Client: My target is an HTH arsR-type domain-containing protein from Pseudomonadota: MNTVVTPADPQWVVKALCALAQINRLNVFRLLVVAGQDGMYPGDMAVALGVPSNSLSFHLKELLHCELVSQEREGRNLRYRANLSRMQNLLVFLTDECCKGQACFELPSIDCQDPDCESESERKVKSKSLSV

My starting design is an antibody Fv: VH: QVQLVQSGAEVKKPGASVKVSCKASGYTFLLHLIHWVRQAPGQGLEWVGWINPFDDDTFYAQKFRGRVTMTRDTSISTAYMELSRLRSDDTAVYYCARMGLGKHLGALDYWGRGTLVTVSS VL: QAVLTQPPSVSGAPGQRVTISCTGSSSNIGAGDMVHWYQQLPGTAPKLLIYGNNKRPSGVPDRFSGSKSGTSASLAITGLQAEDEADYYCQSADSITGALVFGGGTQLTVL

A model of the two together, with the target as the first chain:
Amino acid sequence: MNTVVTPADPQWVVKALCALAQINRLNVFRLLVVAGQDGMYPGDMAVALGVPSNSLSFHLKELLHCELVSQEREGRNLRYRANLSRMQNLLVFLTDECCKGQACFELPSIDCQDPDCESESERKVKSKSLSV
Amino acid sequence: QVQLVQSGAEVKKPGASVKVSCKASGYTFLLHLIHWVRQAPGQGLEWVGWINPFDDDTFYAQKFRGRVTMTRDTSISTAYMELSRLRSDDTAVYYCARMGLGKHLGALDYWGRGTLVTVSS
Amino acid sequence: QAVLTQPPSVSGAPGQRVTISCTGSSSNIGAGDMVHWYQQLPGTAPKLLIYGNNKRPSGVPDRFSGSKSGTSASLAITGLQAEDEADYYCQSADSITGALVFGGGTQLTVL
Repeated sequence: MNTVVTPADPQWVVKALCALAQINRLNVFRLLVVAGQDGMYPGDMAVALGVPSNSLSFHLKELLHCELVSQEREGRNLRYRANLSRMQNLLVFLTDECCKGQACFELPSIDCQDPDCESESERKVKSKSLSV
Repeated sequence: QVQLVQSGAEVKKPGASVKVSCKASGYTFLLHLIHWVRQAPGQGLEWVGWINPFDDDTFYAQKFRGRVTMTRDTSISTAYMELSRLRSDDTAVYYCARMGLGKHLGALDYWGRGTLVTVSS
Repeated sequence: QAVLTQPPSVSGAPGQRVTISCTGSSSNIGAGDMVHWYQQLPGTAPKLLIYGNNKRPSGVPDRFSGSKSGTSASLAITGLQAEDEADYYCQSADSITGALVFGGGTQLTVL
């Protein structure tokens, strides 16, 4: 995991925004953000979002190619997670130099809303409701 | 408080159709799938399918394809399941249940009380 | 036919520990998909008991616990009480078909 925010390539930013500009990919990404460090497996995503397995596989490949999600092989199983440091890179790029270098608004901290999440020492802000 | 309120019991003859309703409240109806699950007397739970209230997309268990239709009316936050060409072995309690996305990710976290459908001659 | 295999019945005396197994295949539990458990008291709708393999919803006592390994999952109930007499169902998802899958159910009798 990389905690250092590096400058995003504008070409990558466009690619990431294009990947998210489809409702199923947007919902997959948001679901994986909710899943947090635990991630999710394809069957769980299919039944939670109502996306057929072959269609889901295609959407996951698109998100993988732009690095908005990551894939971990665990034997025969594939675990997917949202790549939160890449999402942070995207948000920083979009808000860079806003309002003459002053924050025009506060970005919410990306945190796990699952009560089983163990990152309490990394909590920076109040809990935030996540809309799917 | 999340609630799923289902329509009342129905008695039908073989060959008829039945339409069961499930009115949702206490959450954003468009964001969660509604799954339908049935239970024949003395038997286990059997998945029928789901409907996505956002876009009206559906997915049915193979056993029910061709006989089941799931719809919804977003103006009244209500899902429907219609089963046609009823047989006596369709006698069951039909439940609607909400798919959890946040707090209870991946589970059917709230259930209706069920609608008994009896098919008899 | 139930996709996930559960014993049809289990029994125990008050205060004892019982376990209920749930066996799937490489396309569901063995693919990594989560297991959830439901309790169905007589004459009522099922109620979520365990979600995400081992997590308890608010209001479920800690004497209920779940675990998952390989293609199987287990529900454990310790300190068995008379009100635990119910049917218990496991549920997972299928990574190949995208379908929701249930176990056949287990009738728990408290002696």

How does it sit?

Consultant: Every structure and binding effect here is computed, not measured. Numbering is sequential along each chain; H: and L: mark the antibody's heavy and light chains, and unprefixed residues are the target's.

H:Leu33, H:Trp50, H:Met99 and H:Leu101 cover a hydrophobic helix end, from Val47 to Gly50. H:Leu105 rests against Leu31, Ala35 and Met40, while CDR-L1 meets Gly43 and Asp44.

Client: What about H:leucine 31 to methionine, H:leucine 101 to serine, L:glycine 32 to proline and L:methionine 34 to isoleucine?

Consultant: In the parent, meaning the best design so far, H:Leu31 has no stable contact, H:Leu101 touches Ala48, L:Gly32 grazes Tyr41, Asp44 and Asn77, and L:Met34 holds Asp44 through packing and a backbone hydrogen bond. Predicted affinity falls sharply, with no reliable pose. Lost hydrophobic contact or a constrained CDR-L1 could be responsible.

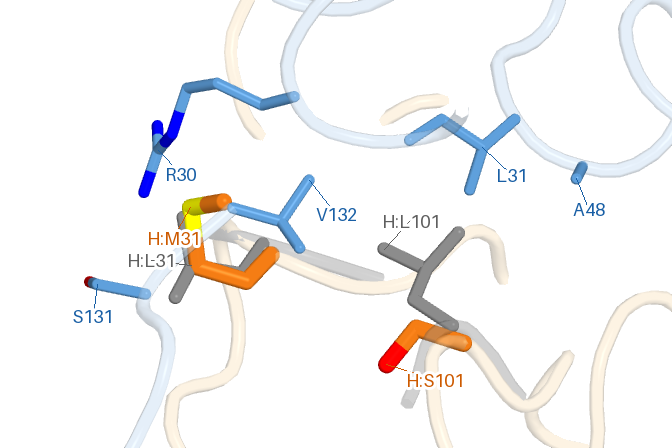
H:leucine 101 to serine and H:leucine 31 to methionine on the parent's pose, with old side chains gray, new ones orange, and target residues including Leu31 and Ala48 blue. Dashes in these pictures mark polar contacts in a single prediction; a bond that most other predictions lack is treated as absent in the text.

Client: And H:histidine 35 to valine with L:leucine 100 to phenylalanine?

Consultant: H:His35 hydrogen-bonds to the backbone of Val47, and L:Leu100 lies against that residue. This mutant is expected to be a much weaker binder and cannot be placed reliably. Valine cannot make that bond, and phenylalanine may crowd Val47.

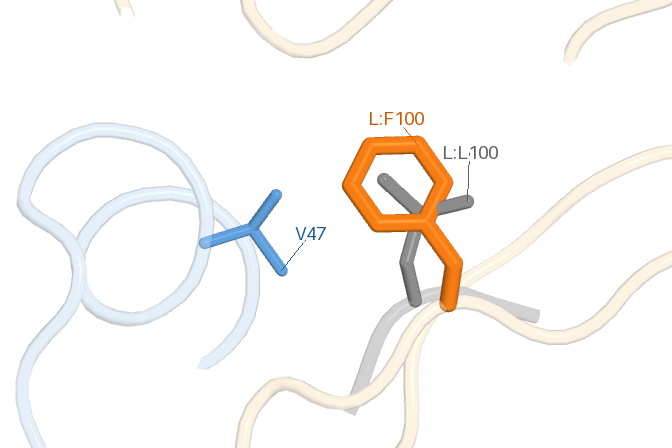
L:leucine 100 to phenylalanine, with Val47.

Client: What of H:leucine 33 to phenylalanine, L:glycine 32 to aspartate, L:asparagine 54 to serine and L:isoleucine 96 to serine?

Consultant: H:Leu33 covers Ala48 through Gly50, L:Gly32 skims the Asp44 area, L:Asn54 has no regular partner, and the L:Ile96 backbone bonds to Ser53. The set is predicted to be very harmful, leaving the pose uncertain. The ring may be too bulky, or Asp44 may repel the added aspartate.

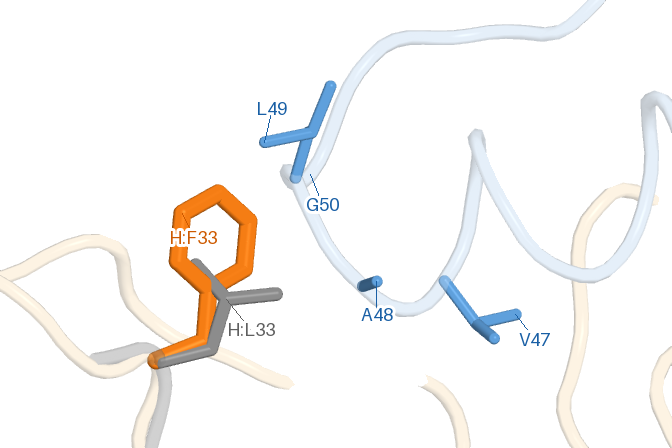
H:leucine 33 to phenylalanine on the parent's pose, with Val47 through Gly50.

Client: How about L:aspartate 33 to histidine, L:methionine 34 to lysine, L:lysine 55 to isoleucine and L:leucine 100 to valine?

Consultant: L:Asp33 bonds to the backbone of Gly43 and Asp44, L:Met34 holds Asp44, L:Lys55 brushes Asp38, and L:Leu100 meets Val47. The modelled interface deteriorates badly, and no dependable pose emerges. Several contacts change together, so no single edit can be blamed.

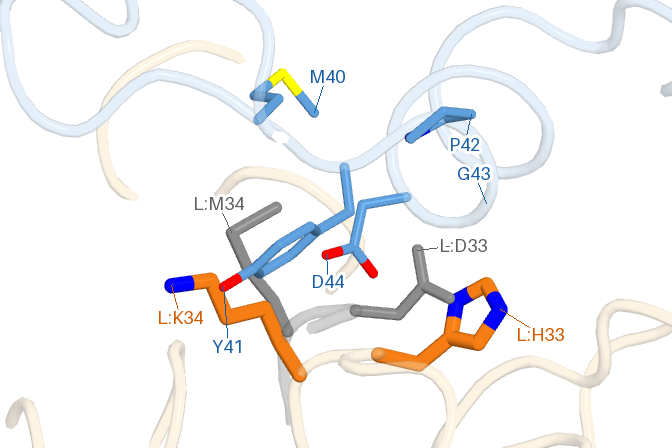
L:aspartate 33 to histidine and L:methionine 34 to lysine, with Met40 through Asp44.

Client: And L:aspartate 33 to lysine alone?

Consultant: Besides bonding to the target's backbone, L:Asp33 puts its negative charge near that of Asp44. Predicted affinity decreases greatly, and the pose is unresolved. Reversing the charge looks attractive, but a long, flexible lysine probably fails to replace the aspartate's close fit.

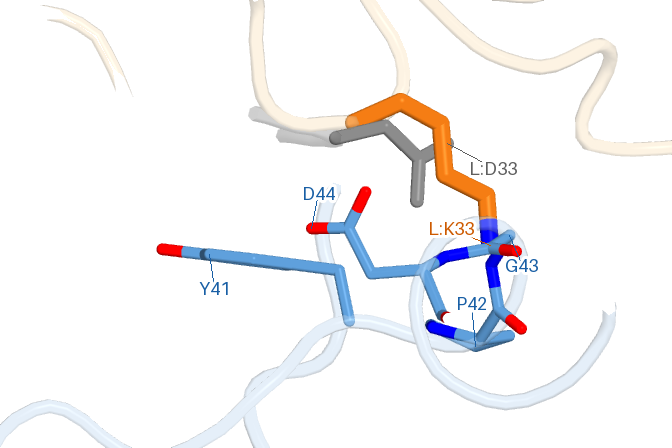
L:aspartate 33 to lysine on the parent's pose, with Gly43 and Asp44.

Client: What about H:methionine 99 to glutamate with H:leucine 105 to proline?

Consultant: H:Met99 covers Val47 and Ala48, while H:Leu105 meets Leu31, Ala35 and Met40. A far weaker binder is expected, without a trustworthy pose. Burying a charge against nonpolar residues is a plausible cost, though proline could also alter the loop.

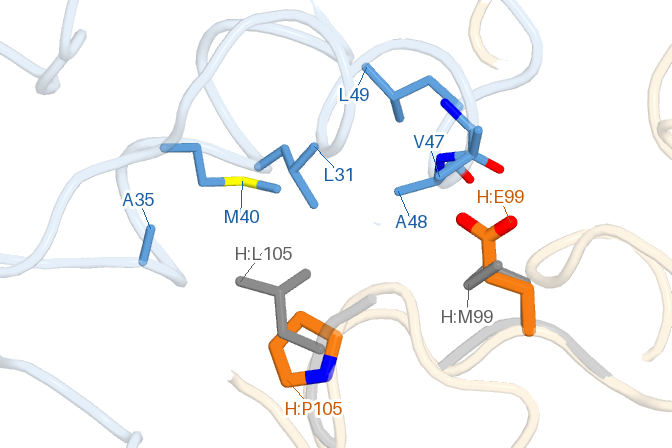
H:leucine 105 to proline and H:methionine 99 to glutamate on the parent's pose, with Leu31, Met40, Val47 and Ala48.

Client: And L:tyrosine 51 to alanine?

Consultant: This framework tyrosine makes no lasting target contact. The edit is predicted to be harmful, and the placement becomes uncertain. Direct contacts do not explain this; perhaps the ring supports neighboring loops.

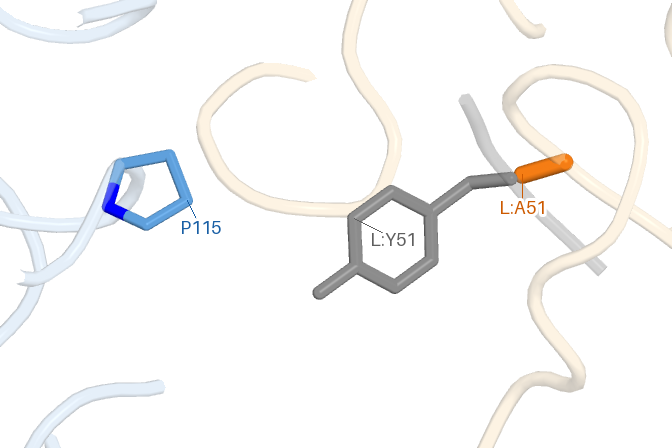
L:tyrosine 51 to alanine, with Pro115.

Client: How do H:lysine 103 to proline and L:threonine 97 to serine fare?

Consultant: H:Lys103 has no consistent partner, and L:Thr97 only grazes Ser53. Predicted affinity rises, and this mutant becomes the parent. Neither new residue engages the target steadily, while the H:His35 and L:Ile96 hydrogen bonds and the H:Met99 contact with Val47 disappear. The contacts leave the gain unexplained, though loop shape may matter.

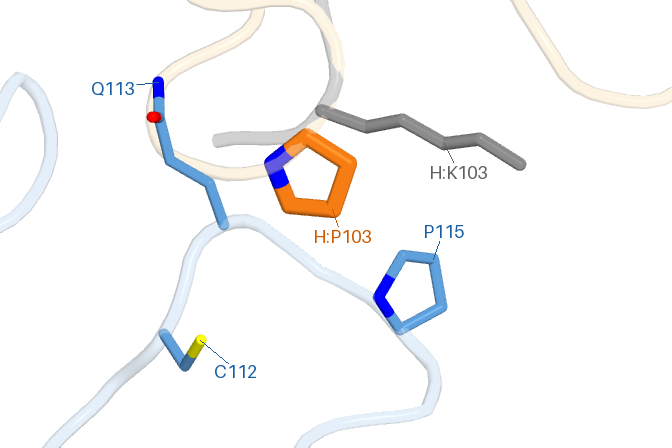
H:lysine 103 to proline, with Cys112, Gln113 and Pro115.

Client: What about L:aspartate 33 to tyrosine?

Consultant: L:Asp33 still bonds to the Gly43 and Asp44 backbone, close to a like charge. The modelled interface improves, and the edit is carried forward. L:Tyr33 lies against Gly43 and Val47. The pose shifts, giving up the L:Gly30 bond to Asn77 and the packing of H:Leu33 against Ala48 and L:Leu100 against Val47. Lysine also removed the negative charge, so the benefit probably involves the ring's fit over the surface that glycine leaves open.

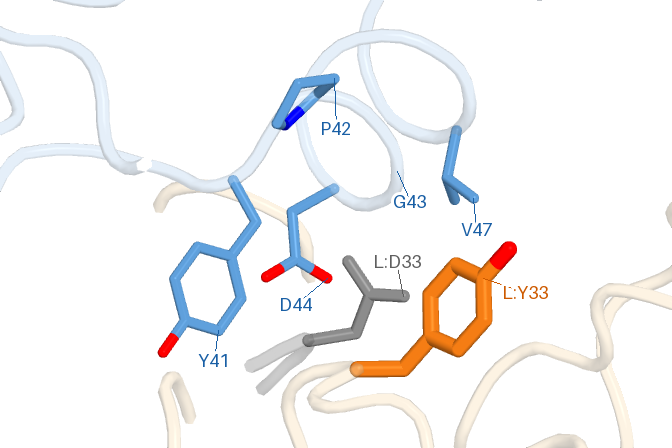
L:aspartate 33 to tyrosine, with Gly43, Asp44 and Val47.

Client: And L:glycine 30 to isoleucine, L:alanine 31 to tyrosine, L:glycine 32 to histidine and L:lysine 55 to tyrosine?

Consultant: The three small residues lightly touch Arg76, Asn77, Tyr41 and Asp44, and L:Lys55 now forms a salt bridge with Asp38. Predicted affinity falls steeply, with no clear pose. Tyrosine cannot keep that bridge, and three larger side chains may overcrowd CDR-L1.

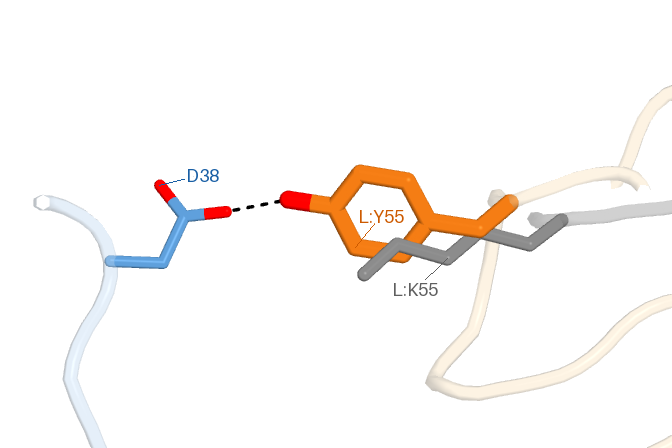
L:lysine 55 to tyrosine, with Asp38.

Client: What of H:tryptophan 50 to leucine, H:phenylalanine 54 to isoleucine, H:proline 103 to lysine and L:tyrosine 33 to methionine?

Consultant: H:Trp50 covers Gly50, H:Phe54 meets Ile23, H:Pro103 brushes Asp114, and L:Tyr33 covers Gly43 and Val47. The combination is predicted to be strongly harmful and yields no convincing placement. Removing flat rings from both target glycines may be the cost, but neither edit is isolated.

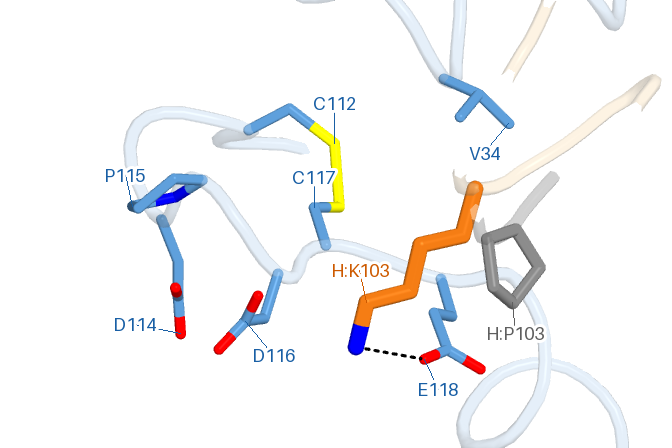
H:proline 103 to lysine, with Val34 and Asp114 through Glu118.

Client: How about H:phenylalanine 54 to valine, H:glycine 102 to phenylalanine, H:proline 103 to lysine and H:leucine 105 to proline?

Consultant: H:Phe54 meets Ile23, H:Gly102 skims Val34, H:Pro103 grazes Asp114, and H:Leu105 touches Leu31, Ala35 and Met40. Predicted affinity increases, so all four edits enter the parent. H:Phe102 lies against Asn27 and Arg30, H:Pro105 retains Leu31 and Met40, and H:Val54 and H:Lys103 lack stable contacts. In the shifted pose, the L:Ala31 backbone bonds to Asn77 and L:Met34 reaches Met40, while L:Ala93 leaves Val47. The new ring's added surface may help, although credit belongs to the set. H:Pro105 and H:Lys103 both appeared in rejected mutants, so a poor combination need not rule out its members.

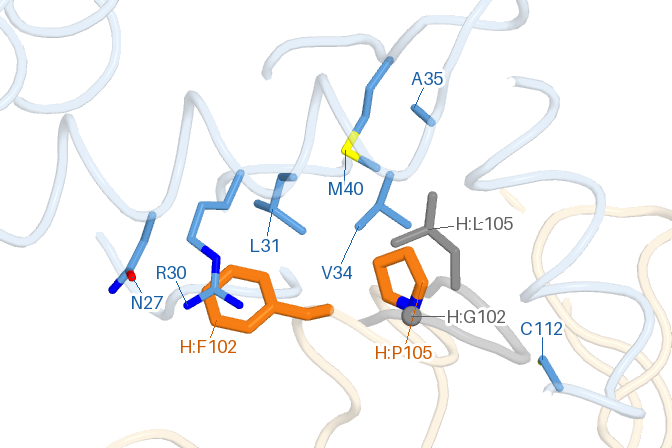
H:leucine 105 to proline and H:glycine 102 to phenylalanine, with Asn27, Arg30, Leu31 and Met40.

Client: And H:leucine 33 to tyrosine?

Consultant: H:Leu33 rests against Leu49 and Gly50. The modelled interface deteriorates severely, leaving no reliable pose. Together with the earlier mutant carrying phenylalanine here, this suggests too little room for a ring.

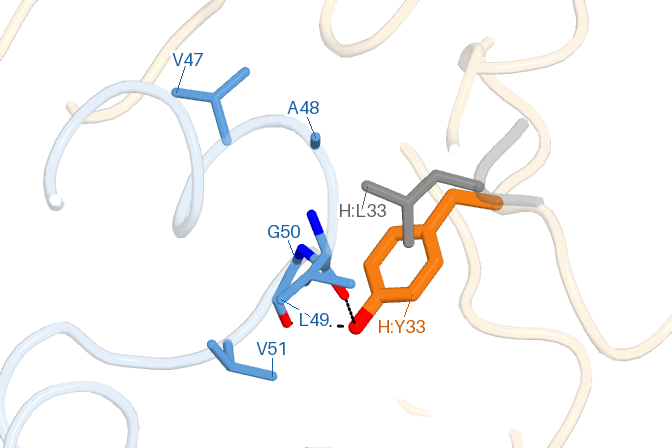
H:leucine 33 to tyrosine, with Val47 through Val51.

Client: What about H:methionine 99 to phenylalanine, L:methionine 34 to aspartate, L:proline 57 to glutamine and L:serine 58 to methionine?

Consultant: H:Met99 covers Val47 and Ala48, L:Met34 meets Met40 and Asp44, and the other two have no regular partners. This is expected to be a much weaker binder, its placement unclear. Aspartate probably sacrifices packing and repels Asp44, while phenylalanine may fit less readily than flexible methionine.

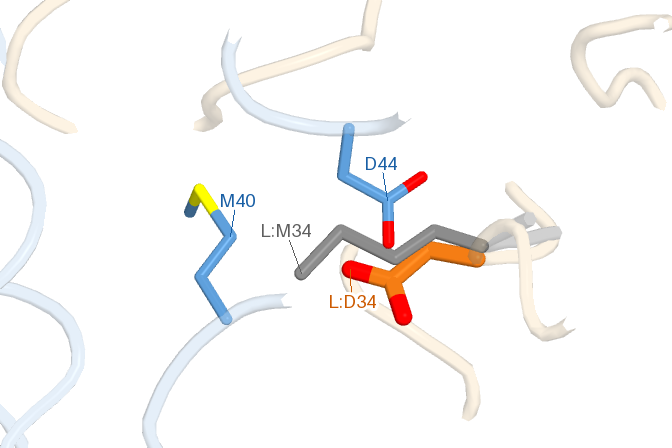
L:methionine 34 to aspartate on the parent's pose, with Met40 and Asp44.

Client: And H:leucine 101 to valine, L:methionine 34 to tryptophan, L:tyrosine 51 to lysine and L:leucine 100 to methionine?

Consultant: H:Leu101 nestles among Leu31, Ala48 and Leu49, L:Met34 meets Met40 and Asp44, L:Tyr51 now hydrogen-bonds to Asp116, and L:Leu100 brushes Val47. Predicted affinity decreases sharply, without a settled pose. Valine may be too short, tryptophan too large, or lysine a poor substitute for the ring.

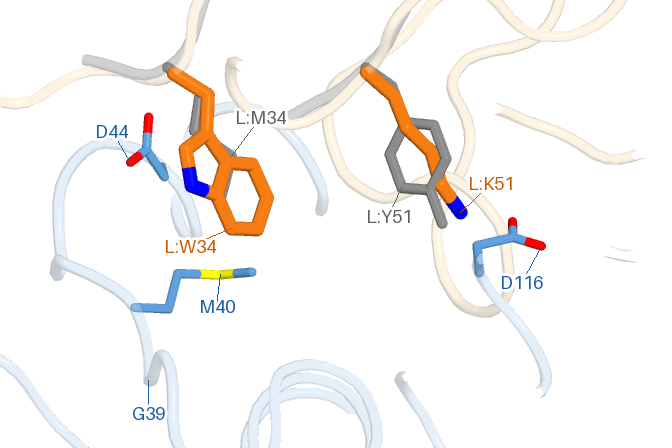
L:methionine 34 to tryptophan and L:tyrosine 51 to lysine on the parent's pose, with Met40, Asp44 and Asp116.

Client: What of H:methionine 99 to arginine, H:phenylalanine 102 to lysine, L:methionine 34 to aspartate and L:serine 95 to glycine?

Consultant: The methionines pack as before, H:Phe102 meets Asn27 and Arg30, and L:Ser95 has no lasting contact. These edits are predicted to be very harmful, and the pose is undetermined. Each new charge looks mismatched: arginine by nonpolar Val47, lysine by Arg30, and aspartate by Asp44.

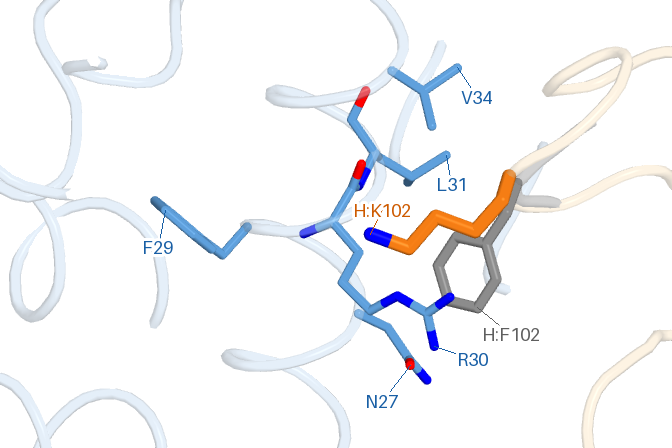
H:phenylalanine 102 to lysine on the parent's pose, with Asn27 and Arg30.

Client: Which design ranks highest overall?

Consultant: This one: VH: QVQLVQSGAEVKKPGASVKVSCKASGYTFLLHLIHWVRQAPGQGLEWVGWINPVDDDTFYAQKFRGRVTMTRDTSISTAYMELSRLRSDDTAVYYCARMGLFKHPGALDYWGRGTLVTVSS VL: QAVLTQPPSVSGAPGQRVTISCTGSSSNIGAGYMVHWYQQLPGTAPKLLIYGNNKRPSGVPDRFSGSKSGTSASLAITGLQAEDEADYYCQSADSISGALVFGGGTQLTVL

It differs from the start by H:Val54, H:Phe102, H:Pro105, L:Tyr33 and L:Ser97. It is expected to be a far stronger binder, and its interface is modelled with confidence.

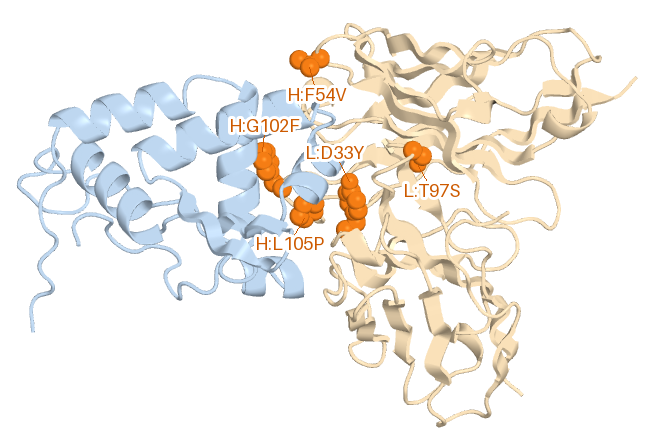
The final complex, with the target pale blue, the binder pale orange, and side chains differing from the start as orange spheres.

Client: So what does this target want from a binder?

Consultant: The predictions favor a nonpolar center, with H:Leu33, H:Met99 and H:Leu101 around Val47 to Leu49, and flat rings over the glycines, H:Trp50 on Gly50 and L:Tyr33 on Gly43. H:Phe102 and H:Pro105 extend the packing across Asn27, Arg30, Leu31 and Met40, and uncharged L:Met34 spans Met40 and Asp44. Polar contacts complete the interface: L:Lys55 with Asp38, L:Tyr51 with Asp116, and the L:Ala31 backbone with Asn77.

Single edits argue against tyrosine at H:33, lysine at L:33 and alanine at L:51. Less certainly, since the edits come in groups, the predictions also disfavor charges at H:99, H:102 and L:34, smaller residues at H:101, and bulk at L:30 to L:32.